The target is a histidine kinase from Clostridium.

Target sequence: MINEKIEALQTANEYLYSLKSGVLKLVQLMQEEKEQEAILLIPQISDGIDWIIKVINLTKDVQKRDIELDNINEHLETIIEALENEDYILVSDIFNYEIIPILDRIHDKIKVSIEN

Starting nanobody, numbered sequentially along the chain: QWQLVESGGGLVQAGGSLRLSCTASGFIDGDYTMGWYRQTAGNEREWVALISARGRQFYADSVKGRFTISRDNAKNTVYLQMNSLKPEDTAVYYCTAVLFDFNGLILYQYWGQGTPVTVSS

Predicted complex (target, then binder):
Amino acid sequence: MINEKIEALQTANEYLYSLKSGVLKLVQLMQEEKEQEAILLIPQISDGIDWIIKVINLTKDVQKRDIELDNINEHLETIIEALENEDYILVSDIFNYEIIPILDRIHDKIKVSIEN
Amino acid sequence: QWQLVESGGGLVQAGGSLRLSCTASGFIDGDYTMGWYRQTAGNEREWVALISARGRQFYADSVKGRFTISRDNAKNTVYLQMNSLKPEDTAVYYCTAVLFDFNGLILYQYWGQGTPVTVSS
């Protein structure tokens, strides 16, 4: 239903504030050398990103402007590989310099799509 | 009361296999990460494997390819299949369940009692 799709975008708009805060908290914890604590955030952040991707893909027909996912899936896969190799600097760098800007662009486009 | 109950630890020869399980009880239905950390004497707990609510699997380099994590969300149970065990895998293995409240930036983390695994030469 179109109404359900607009509601999903409205929910994604609110969730993206929280998701970005979680990513930035992870980056902060990595900078503080609290890697074991930061690692615990990664699976939940991954679930949040996966949910955003799902919403974008299922709502394409009601989006006022195409919302590109860019290579966010590729970045997420690289993060997972870096985590598995215990390359925590790379994990933090990809979140901070690749994922956050992509989430910002997605968020801006969602706001356009839910405007009256 | 929130509890994690682990089982499956024991003594095994190098090259052998063990399967750990962990059941969460008293938890409210929801999306949370489950997984395993391990600890040797005199060291901090280190992550071994985590599985997200949606089933995405994460492994430490030292166990990748030898250990497999899985979950049964209907039973709130996580499993760790440990193959090709090495003496350096000897540790107390702790189950964990984690929820992060992104809005409050609060980590809710729960630990099991630990189950000892000894891998002899």

All the structures, and every gain, loss or lack of change described here, are computed estimates rather than measurements.

The first design puts isoleucine in place of Leu50 and serine in place of Arg56, both in the binder's CDR2, and the predicted effect is strongly negative. Leu50 lies against target Ile39, Leu40 and Pro43, while Arg56 hydrogen-bonds to target Ser46 and forms a salt bridge with Asp50. The variant has no reliable placement, perhaps through altered packing, lost charge or both. The start remains the working design.

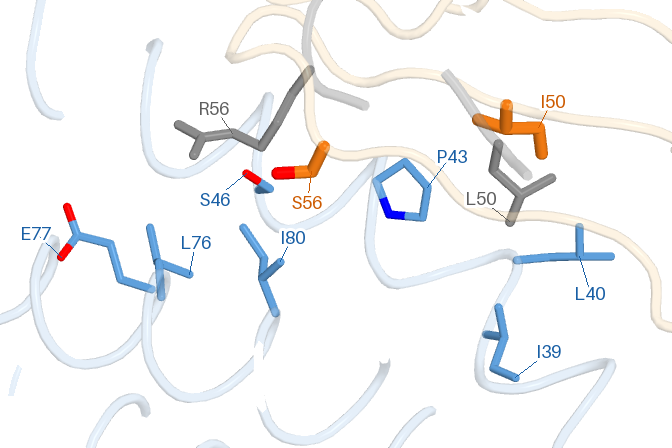
Isoleucine in place of Leu50 and serine in place of Arg56 near target Leu40, Pro43 and Ser46, with old side chains gray, new ones orange and target residues blue. Each close-up shows one of several predicted models, with close polar atoms joined by dashes; the text goes by what most predictions agree on, which may be fewer bonds.

Tyrosine in place of Arg54, with lysine in place of Phe58, is predicted to diminish binding sharply. Arg54 rests on target Asp47, and Phe58 covers target Ile42, Pro43 and Ile80. No dependable complex emerges, though a charge on that hydrophobic patch is a plausible cause.

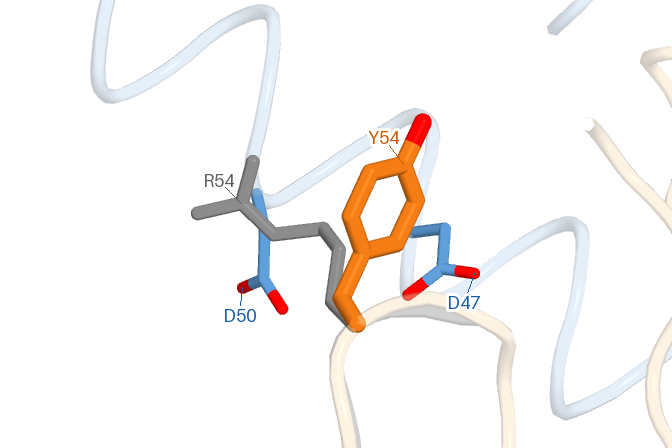
Tyrosine in place of Arg54, overlaid on the earlier pose beside target Asp47 and Asp50.

With methionine in place of Val98 in CDR3, the predicted effect is negative. Both side chains lean on target Leu40, so the contacts do not explain the loss.

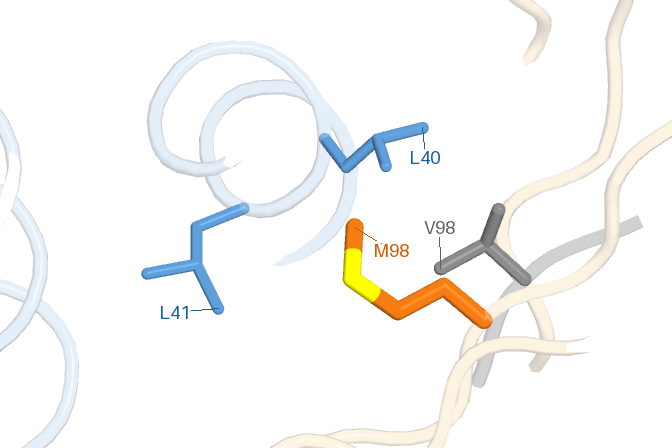
Methionine in place of Val98, by target Leu40 and Leu41.

Tryptophan in place of Ser52 and valine in place of Phe100 have a strongly negative predicted effect. Ser52 tucks against target Pro43 and hydrogen-bonds to Asp47; Phe100 covers target Leu41 and Gln44. The variant's position is uncertain, but tryptophan may crowd the first site and valine underfill the second.

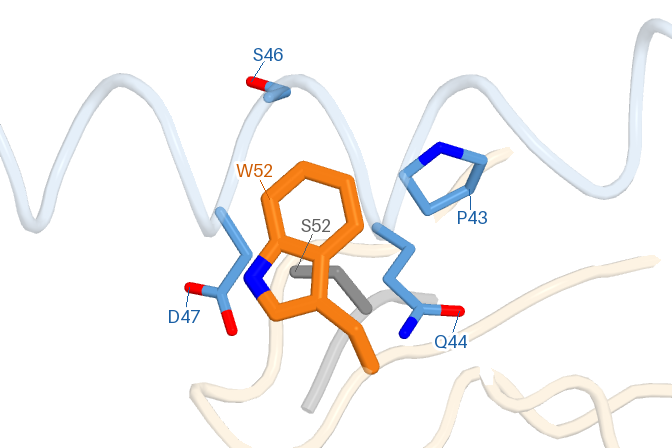
Tryptophan in place of Ser52, near target Pro43 and Asp47.

Threonine in place of Gln57, with tyrosine in place of Leu105, is predicted to boost binding. In CDR3, Tyr105 hydrogen-bonds to target Ser21, which leucine only rested against. In CDR2, Thr57 grazes target Glu84, and the backbone of binder Tyr59 gains a hydrogen bond to that glutamate. Either mutation could be responsible, and both enter the working design.

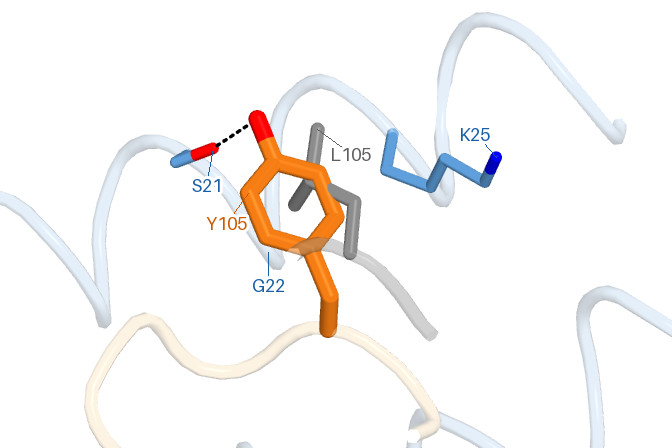
Tyrosine in place of Leu105, beside target Ser21, Gly22 and Lys25.

For aspartate in place of Ser52 and tyrosine in place of Phe100, the predicted effect is strongly negative. There is no trustworthy pose to inspect. Ser52's hydrogen-bond partner is target Asp47, so repulsion between acids seems likely, although the added hydroxyl near target Leu41 could also matter.

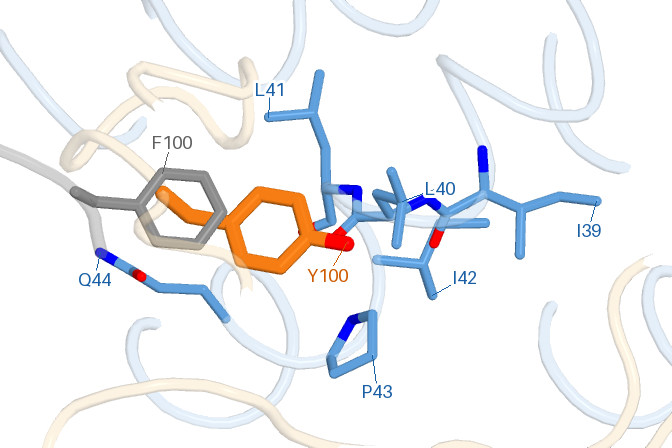
Tyrosine in place of Phe100, overlaid on the earlier pose near target Leu41 and Gln44.

Phenylalanine in place of Arg54 is predicted to boost binding greatly. The arginine lies on target Asp47 and Trp51, but close to the positive charge of target Lys54. Phenylalanine keeps the backbone hydrogen bond to Asp47 and spreads over target Asp47, Asp50 and Trp51. Aromatic packing without the repulsion probably explains the gain, even as framework Tyr37 and Trp47 lose their hydrogen bonds to target Gln36. Phe54 is carried forward.

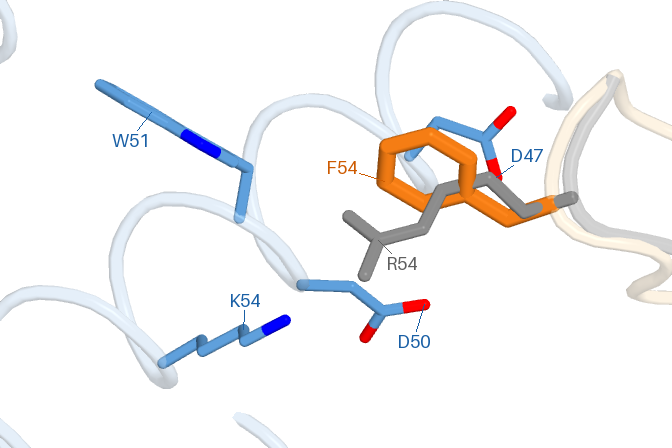
Phenylalanine in place of Arg54, among target Asp47, Asp50, Trp51 and Lys54.

Valine in place of Phe58 has a strongly negative predicted effect. Valine touches target Ile80 and Leu83 but gives up Ile42 and Pro43, and binder Phe54 comes off target Trp51. The ring's reach appears necessary to span this patch.

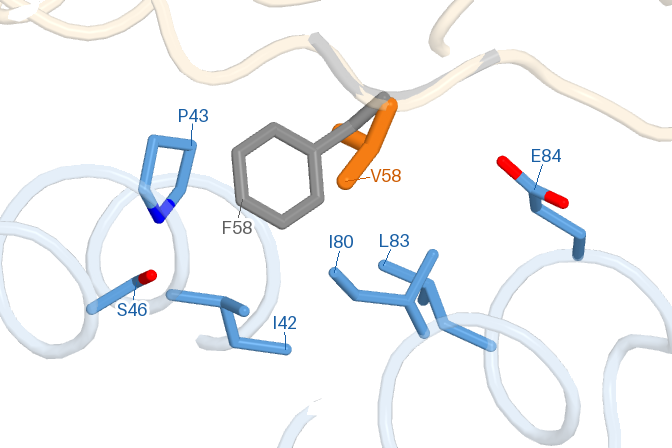
Valine in place of Phe58, near target Ile42, Pro43, Ile80 and Leu83.

A design with valine in place of Ala53 and tyrosine in place of Phe102 is predicted to diminish binding. Position 53 keeps its backbone hydrogen bond to target Asp47. Position 102 trades packing against target Ser18 for a backbone hydrogen bond to it, and binder Phe100 loses its backbone bond to target Gln44, suggesting a less favorable seating of CDR3.

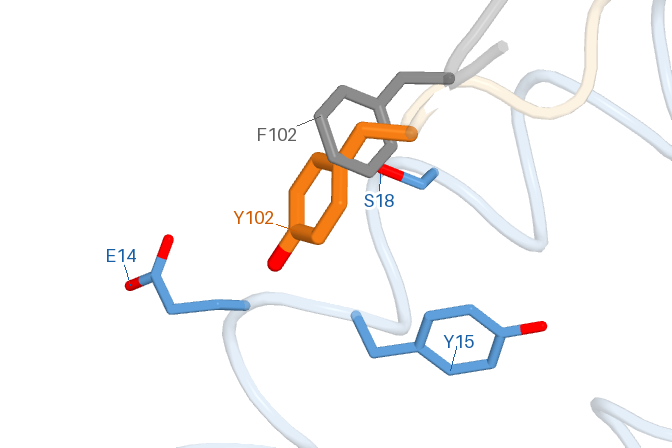
Tyrosine in place of Phe102, beside target Glu14, Tyr15 and Ser18.

Tyrosine in place of Val98 and leucine in place of Gln109 leave predicted binding about the same. Tyr98 adds a hydrogen bond to the backbone of target Leu40, but binder Tyr37 and position 109 lose touch with that leucine, and Arg56 releases target Ser46. Gains and losses may cancel; neither mutation is kept.

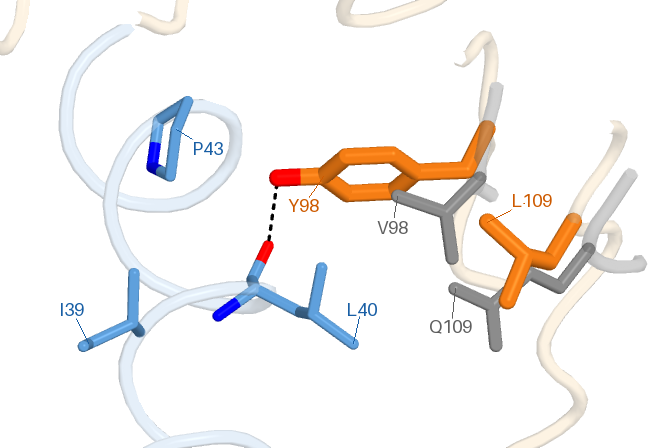
Tyrosine in place of Val98 and leucine in place of Gln109, near target Leu40.

The predicted effect is neutral for asparagine in place of Leu99 with glutamine in place of Asn103. Position 99 only brushes target Gln44 either way, and position 103 shifts a faint contact from target Ser21 to Ser18. The working design stands.

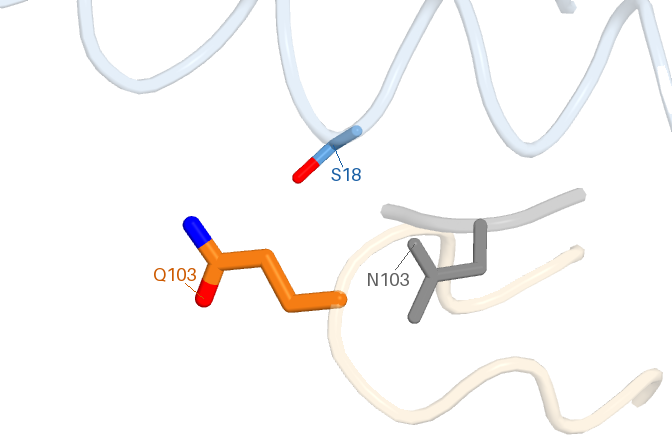
Glutamine in place of Asn103 near target Ser18, with the old binder overlaid on the new pose.

Arginine in place of Phe54 and isoleucine in place of Phe58 are predicted to diminish binding severely. Arg54 forms a salt bridge with target Asp47, but the backbone bonds from binder positions 53 and 54 to that aspartate disappear, as does the packing against target Trp51. Ile58 holds only target Pro43. The ion pair seems poor compensation for what the rings provide.

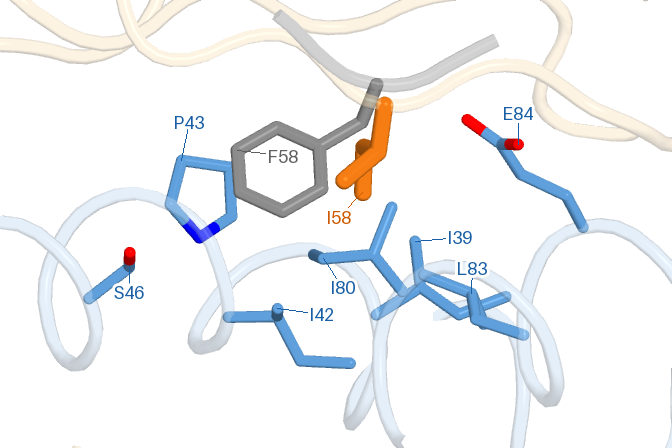
Isoleucine in place of Phe58, near target Ile42, Pro43 and Ile80.

With glycine in place of Ser52 and arginine in place of Tyr105, the predicted effect is negative. Glycine has no hydroxyl to offer target Asp47, and binder Phe54 loses both its backbone bond there and its contact with target Trp51. Arg105 hydrogen-bonds to target Ser21, whereas tyrosine lay against Lys25. A looser CDR2 is one plausible reading.

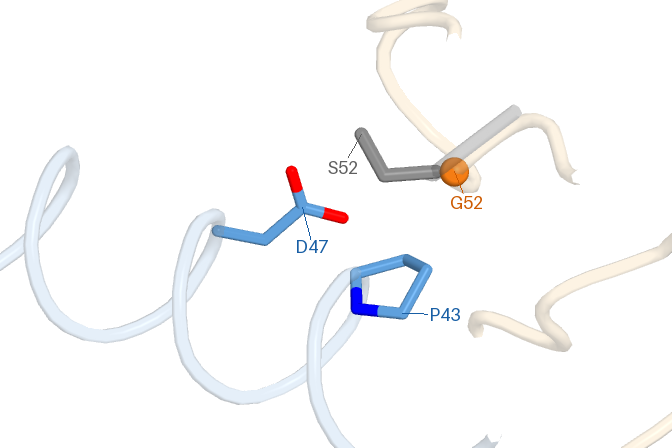
Glycine in place of Ser52, beside target Pro43 and Asp47.

Tryptophan in place of Phe100, with glutamate in place of Asn103, makes little predicted difference. The larger ring preserves the contact with target Leu41 and the backbone bond to Gln44, while Glu103 merely skims target Ser18. Both seem tolerated, but neither is retained.

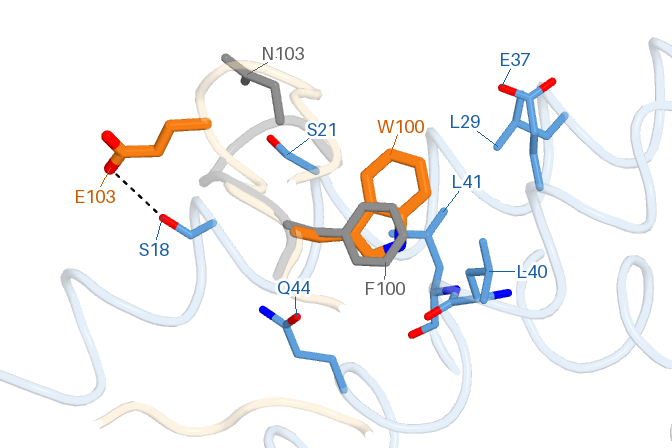
Tryptophan in place of Phe100 and glutamate in place of Asn103, with target Ser18, Leu41 and Gln44.

Tyrosine in place of Leu50 and phenylalanine in place of Tyr105 are predicted to diminish binding. Tyr50 adds target Ile39 to its contacts with Leu40 and Pro43, and the ring at 105 moves from target Lys25 to Gly22, Leu41, Gln44 and Ile45. New hydrogen bonds appear elsewhere, but Arg56 loses its bond to target Ser46 and Phe100 its backbone bond to target Gln44. The rearrangement may cost more than the added contacts return.

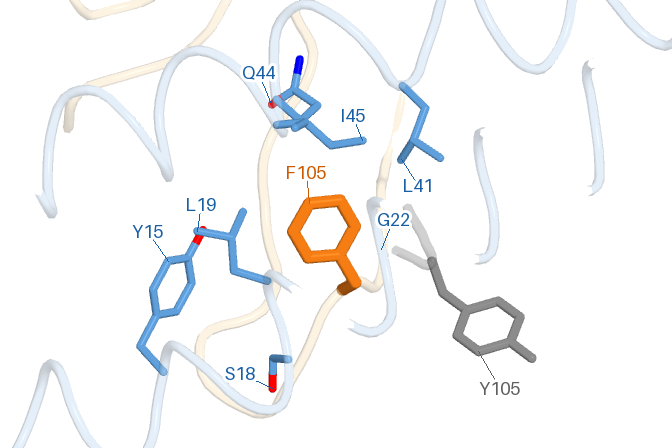
Phenylalanine in place of Tyr105 near target Gly22, Leu41 and Ile45, with the old binder overlaid on the new pose.

Glutamine in place of both Ser52 and Arg56 gives a strongly negative predicted effect. The variant cannot be placed with confidence. Glutamine may be too long for serine's niche by target Pro43, and it cannot reproduce arginine's salt bridge to target Asp50.

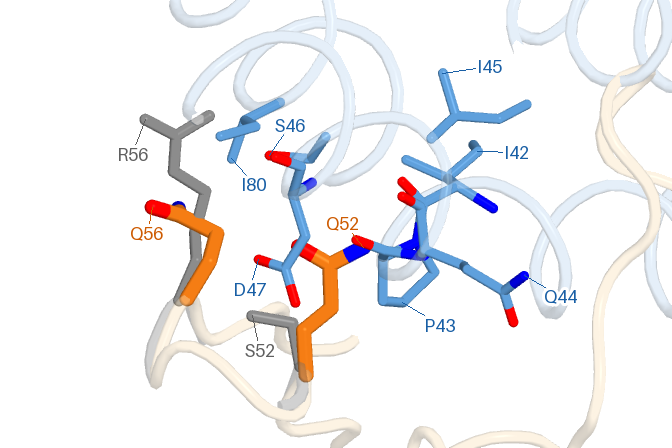
Glutamine in place of Ser52 and Arg56, overlaid on the earlier pose near target Pro43, Ser46 and Asp47.

Phenylalanine in place of Ser52, with valine in place of Phe58, is predicted to diminish binding greatly. Phe52 reaches target Pro43, Ser46 and Ile80 but forfeits the hydrogen bond to Asp47, while Val58 again leaves target Ile42 and Pro43. Val58 alone already carries a large penalty, so we learn only that a ring at 52 does not rescue it.

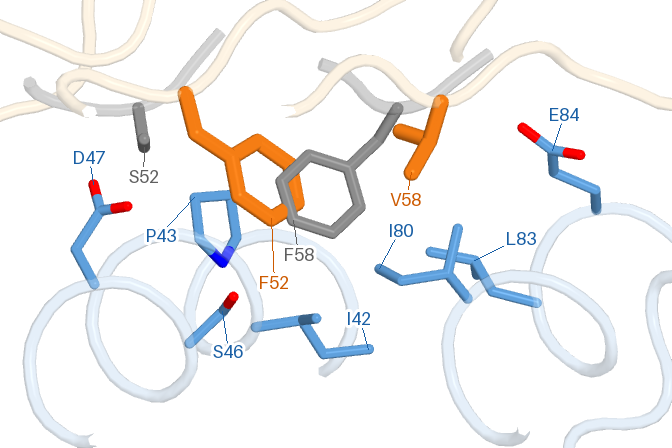
Phenylalanine in place of Ser52 and valine in place of Phe58, near target Pro43, Asp47 and Ile80.

For glutamine in place of Thr57 and threonine in place of Gly104, the predicted effect is positive. The restored Gln57 lightly touches target Ile80 and Glu84, and Thr104, like glycine, makes no lasting contact. Nearby, however, binder Phe102 and Tyr105 gain hydrogen bonds to target Ser21. Replacing a flexible glycine may steady CDR3, though the mutations are not tested separately. Both join the working design.

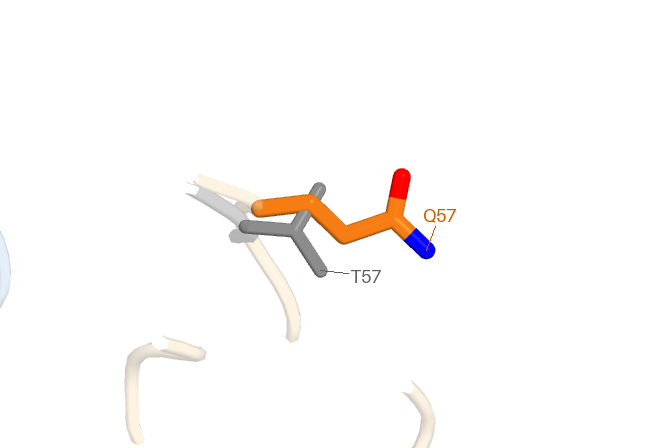
Glutamine in place of Thr57, with no target residue near enough to draw.

Aspartate in place of Asn103 and leucine in place of Tyr105 have an essentially neutral predicted effect. Asp103 keeps the hydrogen bond to target Ser18. Leu105 still touches target Ser21, but the hydrogen bonds to it from binder positions 102 and 105 vanish, and the contacts leave unclear why this costs so little. Neither mutation is adopted.

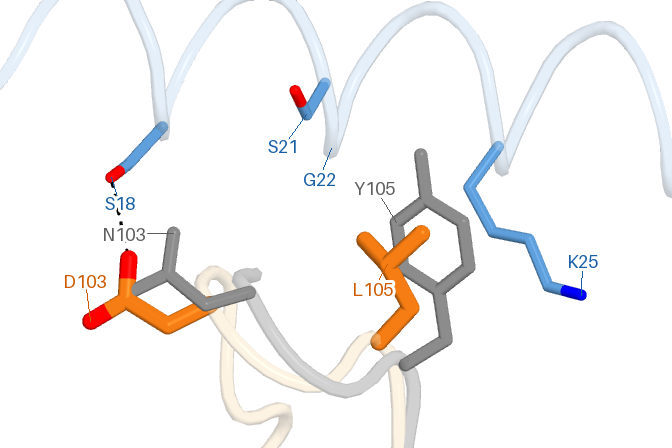
Aspartate in place of Asn103 and leucine in place of Tyr105, by target Ser18, Ser21 and Lys25.

The best design overall differs from the start by Phe54, Thr104 and Tyr105. Their combined predicted effect is strongly positive, and the interface is modelled with confidence.

Final sequence: QWQLVESGGGLVQAGGSLRLSCTASGFIDGDYTMGWYRQTAGNEREWVALISAFGRQFYADSVKGRFTISRDNAKNTVYLQMNSLKPEDTAVYYCTAVLFDFNTYILYQYWGQGTPVTVSS

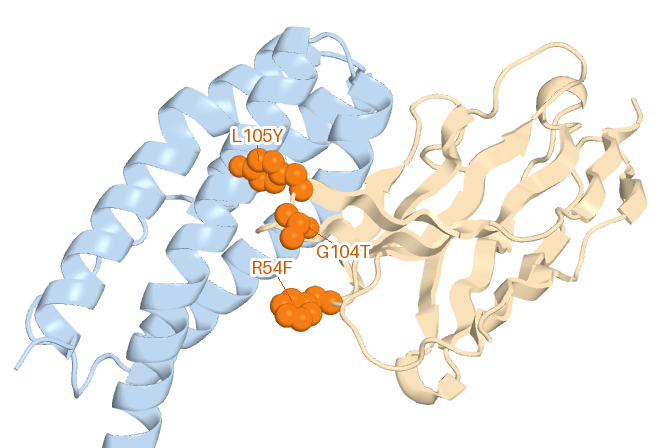
The final complex, with the target pale blue, the binder pale orange and side chains that differ from the start as orange spheres.

Against this helical surface, the predictions favor a binder anchored by CDR2. The clearest evidence, from single mutations, is for phenylalanine at 54, against target Asp47, Asp50 and Trp51, and phenylalanine at 58, across target Ile42, Pro43 and Ile80. Paired mutations also suggest keeping a small hydrogen-bonding serine at 52, leucine at 50, and arginine at 56 to pair with target Asp50.

In CDR3, the predictions favor valine over methionine at 98 against target Leu40, an aromatic ring at 100 against target Leu41, and a loop carrying Phe102, Thr104 and Tyr105 beside the target helix bearing Ser21. Leucine at 105 does about as well when paired with Asp103, and binder positions 99, 103 and 109 appear permissive. The predictions argue against a positive charge at 54, a smaller or charged side chain at 58 and, less certainly, bulk or negative charge at 52.